# A minibinder and its interface with a KTSC domain

The target is a KTSC domain-containing protein from Mesorhizobium sp.

Target sequence: MPSTSVRKTASDPERKVLSVWFVASGKRYEFEEVPPETFAAFTAAFAKGRFFNEHIRNRFRYRQVAAGNDAG

Starting binder: NNNPFVEAFNRAAAGDNPEEIAKRMSAREYSRKLQMIRALVRAGASKSILVSLLKDGIEVIKPMIRRAKDPSILKRLLRQTQALLRRVQQ

All structures and binding outcomes here are computer predictions, not measurements.

## Helix 1 and the contacts along helices 2 and 4

The first variant is F9W+S52L. In binder helix 1, Phe9 packs on target Phe22 and Phe52; in helix 4, Ser52 hydrogen-bonds to target Glu54 and His55. Predicted binding is essentially unaffected, so the starting design stays. Trp9 adds target Val6, Val20 and Gly49 to its partners, while Leu52 packs on target Arg50, Phe51 and Glu54. The extra packing may be offset by the loss of the serine's hydrogen bonds and of binder Glu59's salt bridge to Arg50.

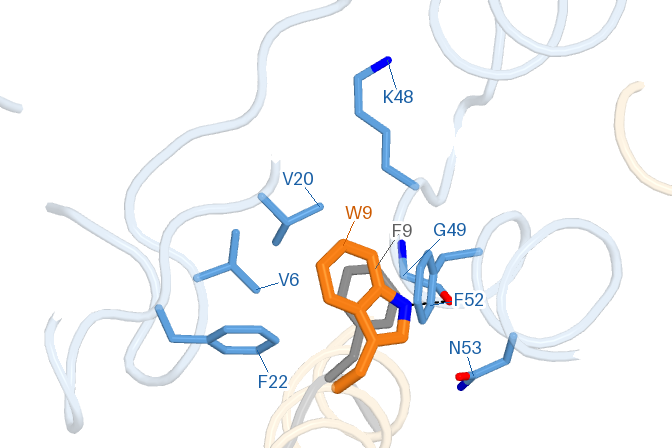
F9W near target Val6, Val20, Phe22 and Phe52, with the old side chain gray, the new one orange and target residues blue. Dashes in these pictures mark polar contacts in a single prediction; the discussion ignores those that don't recur across predictions.

I21G+L53A shortens Ile21 in binder helix 2, which rests on target Ala47, and Leu53 in helix 4, which packs on target Ala41, Ala45 and Phe51. The predicted verdict is weaker binding, and the pair is dropped. Gly21 has no lasting contact, and Ala53 only grazes target Phe46. Lost hydrophobic burial is a likely cause, though glycine may also loosen the helix.

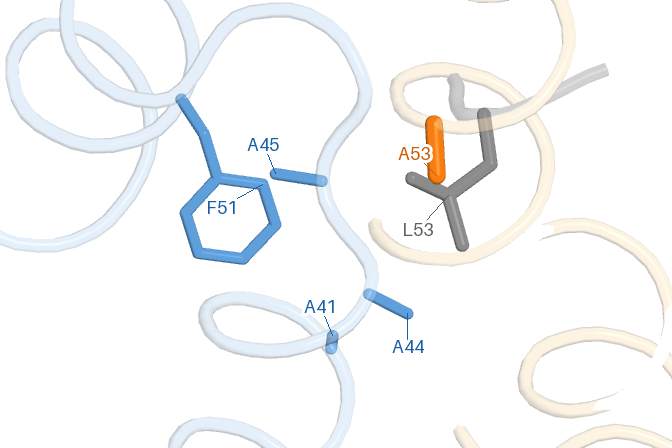
L53A beside target Ala41, Ala44, Ala45 and Phe51.

F9M+A45L changes binder Phe9, on its aromatic patch, and loop residue Ala45, which brushes target Glu37. With these mutations, modelled affinity holds steady, and neither is kept. Met9 preserves the packing on target Phe22 and Phe52 and reaches Arg57, while Leu45 lies against Glu37. A flexible hydrophobic chain apparently can stand in for the ring.

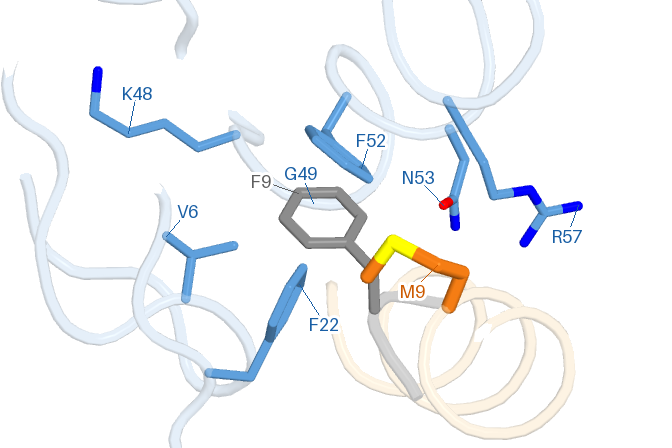
F9M among target Phe22, Phe52, Asn53 and Arg57.

N10D+R11V alters neighbors in binder helix 1. Asn10 lightly touches target Asn53 and Arg57, and Arg11 has no regular partner. The predicted effect is favorable, making this the best design so far. Asp10 forms a salt bridge with Arg57, Val11 packs on target Ala24, and binder Ala12 gains contacts with target Ser5 and Phe22. Pairing an acid with the arginine plausibly helps, but the variant does not separate the mutations.

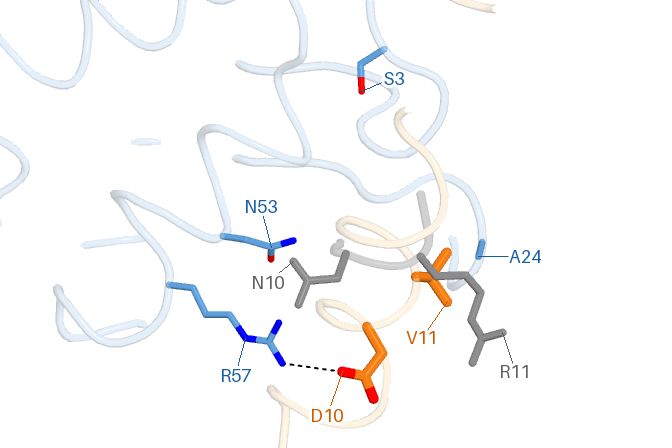
N10D and R11V with target Ala24, Asn53 and Arg57.

## Helices 1 and 3 and the loop before helix 2

On this new background, A12S+M36V changes binder Ala12, with its contacts to target Ser5 and Phe22, and Met36 in helix 3, which covers target Thr43 and Ala44. In the modelled complex, the variant binds about as well as the best design so far and is set aside. The binder shifts position: Ser12 only skims target Thr4 and Asn53, Val36 keeps Ala44, and the Asp10 salt bridge disappears. That bridge therefore seems dispensable, at least in this pose.

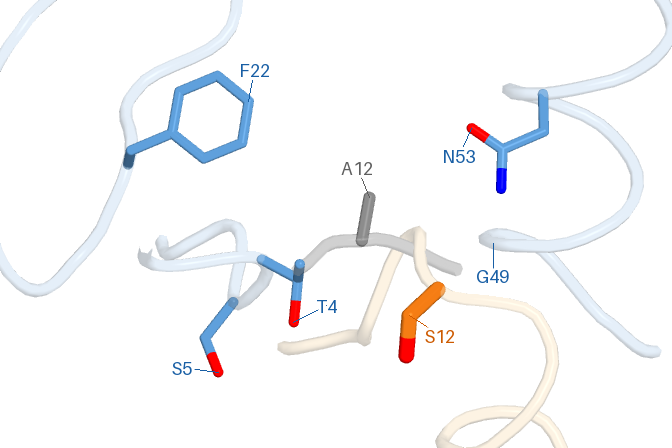
A12S near target Thr4, Ser5, Phe22 and Asn53.

L40A+E59D trims Leu40 in binder helix 3, which packs on target Ala40 and Ala41, and Glu59 in helix 4, which pairs with target Arg50. The pair seems to leave predicted complex formation unchanged and is not adopted. The new alanine loses touch with the target, but Asp59 keeps the salt bridge. Leu40's packing may be peripheral, and either acid can reach the arginine.

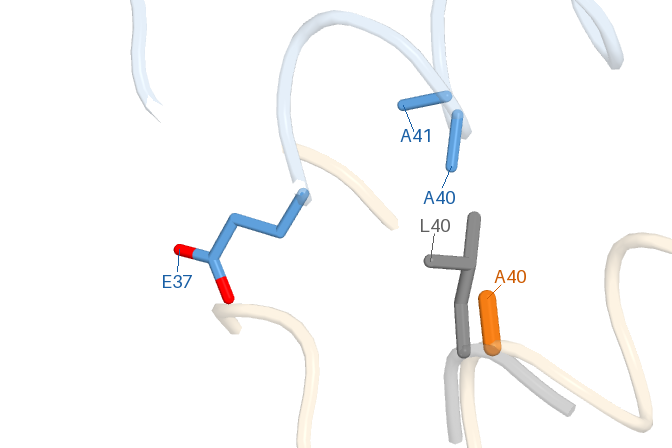
L40A opposite target Glu37, Ala40 and Ala41.

In F9Y+R24K, binder Phe9 starts out against target Phe22, Phe31, Phe52 and Arg57, while Arg24 in helix 2 just reaches target Met1. Computed binding is much the same, and the best design so far stands. Tyr9 contacts Arg57 but leaves the phenylalanines, and Lys24 remains marginal. This suggests that aromatic packing at position 9 contributes little.

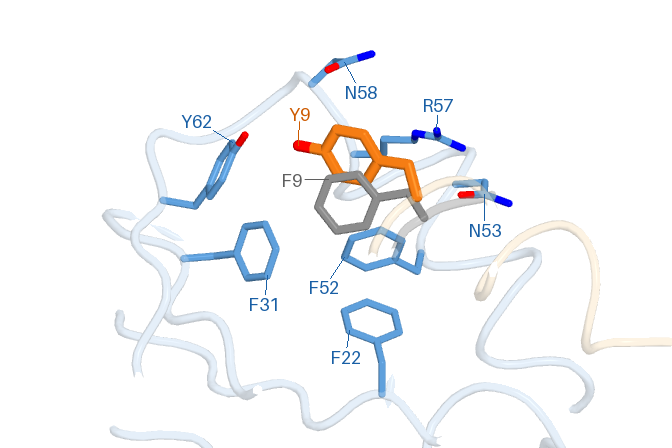
F9Y with target Phe22, Phe31, Phe52 and Arg57.

L34G+M36R falls within binder helix 3, where Leu34 grazes target Phe46 and Met36 lies over target Thr43 and Ala44. The prediction is no change, so both are left behind. Gly34 makes no stable contact, and Arg36 still packs on Ala44. Since valine and arginine both manage this, position 36 probably needs only some aliphatic surface.

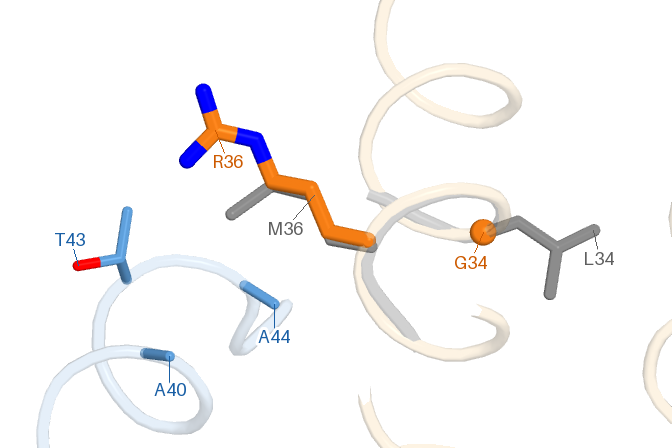
M36R and L34G, with target Ala40, Thr43 and Ala44.

G15Q+P18E changes binder loop residue Gly15, in faint contact with target Thr4 and Ser5, and Pro18 in helix 2, which packs on target Arg50. Predicted affinity stays level, and the variant is not retained. Gln15 hardly meets Ser5. Glu18 forms a salt bridge with Arg50 as binder Glu59 loses its own, so the acids may simply be trading one partner.

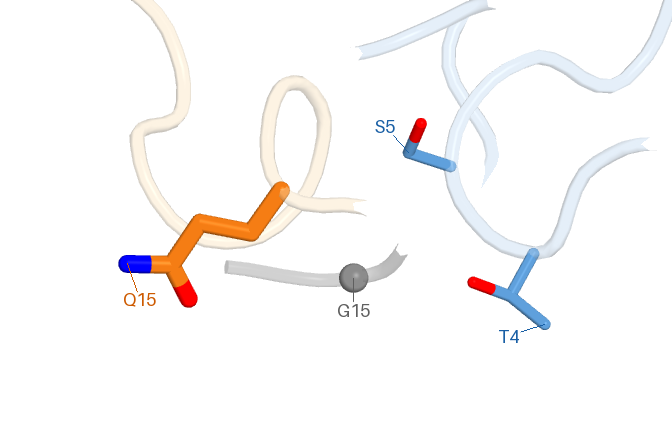
G15Q beside target Thr4 and Ser5.

## The binder's N-terminus and the Arg50 surface

F5R+F9L replaces binder Phe5, in the opening loop and resting on target Tyr62, and Phe9, which packs on target Phe22, Phe31, Phe52 and Arg57. The effect on binding is computed as favorable. This becomes the best design so far, carrying N10D+R11V with it. Neither Arg5 nor Leu9 holds a steady target contact, while binder Asp16 gains a hydrogen bond to target Thr4 and loses one to the Arg50 backbone. These contacts do not explain the gain, and neither mutation can claim it alone.

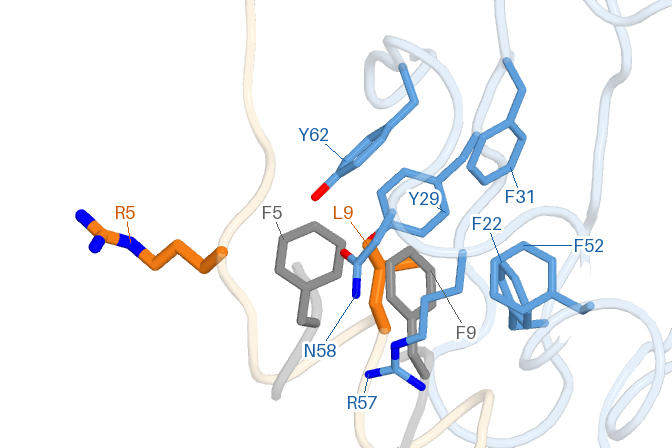
F9L and F5R near target Phe22, Phe31, Phe52, Arg57 and Tyr62.

E29G+K55R involves Glu29 in binder helix 3 and Lys55 in helix 4, neither of which engages the target. The modelled variant binds as favorably as the best design so far, which remains in place. Gly29 and Arg55 also lack partners, the likely reason they matter so little.

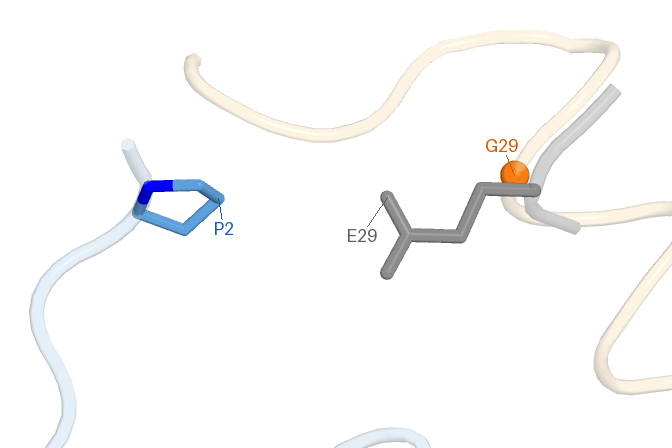
E29G with target Pro2.

E29K+I49F reverses the charge at binder position 29 and enlarges Ile49 in helix 4, which packs on target Glu37, Phe51 and His55. Predicted complex formation appears unaffected, and the mutations go no further. Lys29 stays clear of the target. Phe49 keeps the isoleucine's partners and adds target Thr38 and Ala41, suggesting room for a ring but little reward for it.

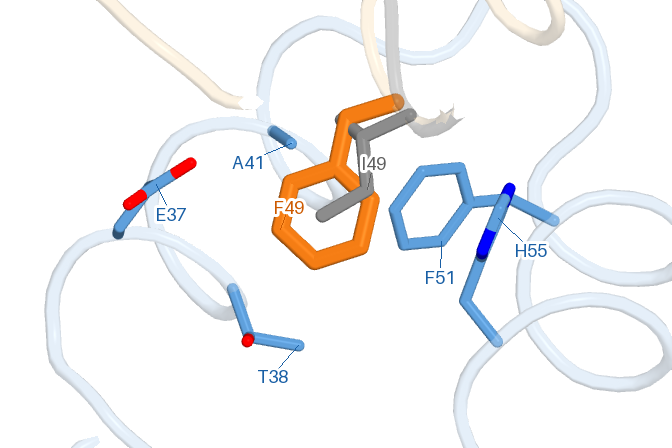
I49F against target Glu37, Thr38, Ala41, Phe51 and His55.

P4N+I21L changes binder loop residue Pro4, which skims target Tyr62, and Ile21, now packed on target Pro2 and Ala47. Predicted binding barely moves, so neither is carried forward. Asn4 has no consistent partner, whereas Leu21 retains both and adds target Ser3. Unlike the earlier glycine, leucine supplies hydrophobic bulk, which may be what this spot needs.

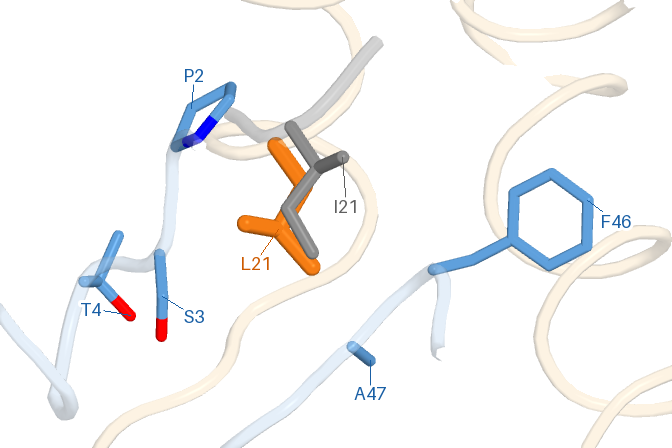
I21L near target Pro2, Ser3 and Ala47.

S52Y+E59V alters binder helix 4, where Ser52 hydrogen-bonds to target His55 and Glu59 pairs with target Arg50. The computed verdict is impaired binding, and the variant is discarded. Tyr52 packs on target Phe51, Glu54 and His55 without the hydrogen bond, Val59 scarcely touches Arg50, and binder Ile49 loses His55. The missing polar interactions could contribute, but similar losses were tolerated in F9W+S52L, so tyrosine's bulk or the removal of the charge itself may matter more.

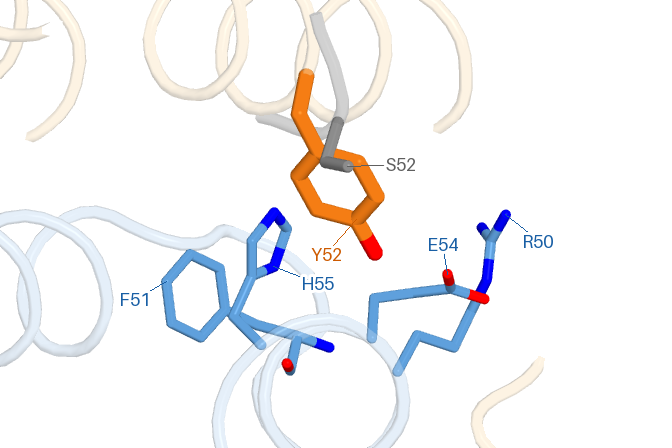
S52Y beside target Arg50, Phe51, Glu54 and His55.

L9K+D56Q changes binder Leu9, which has no steady partner, and Asp56 in helix 4, which packs on target Ala47 and forms a salt bridge with Arg50. Predicted affinity falls, and the pair is rejected. Lys9 likewise has no partner; Gln56 contacts target Phe46 and Ala47 but gives up Arg50. The lost charge pair is the likelier cause, although a cost from lysine cannot be excluded.

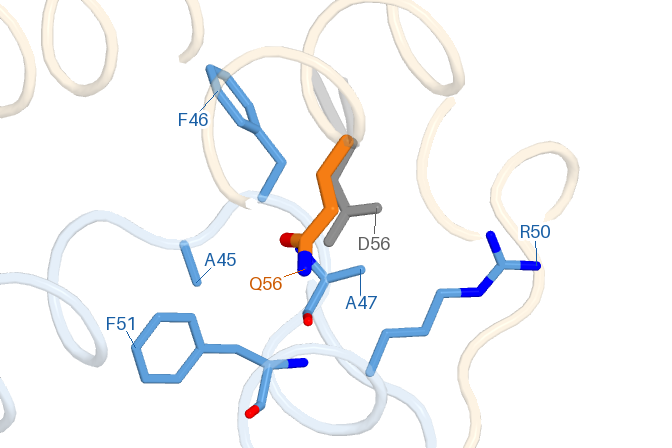
D56Q with target Phe46, Ala47 and Arg50.

P4N+V11R replaces binder Pro4, at the edge of target Tyr62, and restores arginine in place of Val11, which by now has no lasting target contact. The predicted effect is negligible, and the variant is not taken up. Asn4 makes no steady contact, and Arg11 only brushes target Ala24. Valine thus seems unnecessary here, hinting that Asp10 mattered more in the earlier pair.

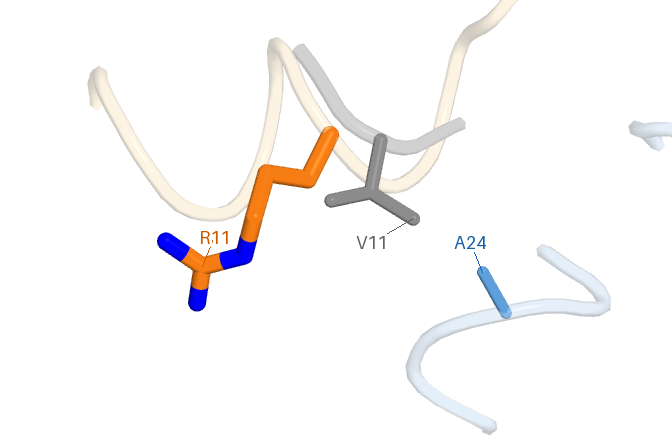
V11R near target Ala24.

## What the target wants from a binder

The best design overall carries F5R+F9L+N10D+R11V. It is predicted to bind far better than the starting design, with a confidently modelled interface.

Final binder: NNNPRVEALDVAAAGDNPEEIAKRMSAREYSRKLQMIRALVRAGASKSILVSLLKDGIEVIKPMIRRAKDPSILKRLLRQTQALLRRVQQ

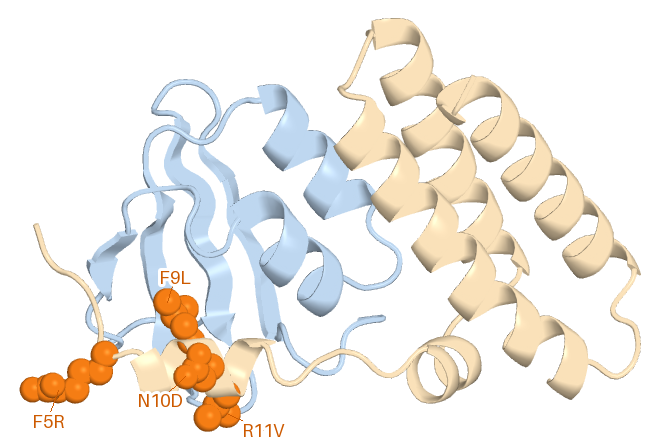
The whole final complex, with the target pale blue, the binder pale orange and side chains that differ from the start as orange spheres.

The predictions favor hydrophobic cover for the target surface around Ala41, Ala45, Phe46, Ala47 and Phe51. Binder Ile21, Ile49 and Leu53 supply it, with Met25, Tyr30 and Ile37 gathered on Phe46. Leucine at binder position 21 and phenylalanine at 49 are tolerated, but stripping down positions 21 and 53 together is disfavored.

They also favor acids facing target Arg50: aspartate at binder position 56, and glutamate or aspartate at 59. Variants neutralizing either are predicted to bind worse, though each carries a second mutation. Binder Ser52 hydrogen-bonds to target His55, and tyrosine there warrants caution. Binder Asp16, never mutated, hydrogen-bonds to target Ser3, Thr4 and Ser5 and to the backbone around Gly49.

In the binder's N-terminal region, the predictions prefer Arg5 with Leu9 over the original phenylalanines, and support an acid at position 10, although none of these holds a steady contact in the final model. Adding bulk there or at the edges of the interface brings no predicted gain.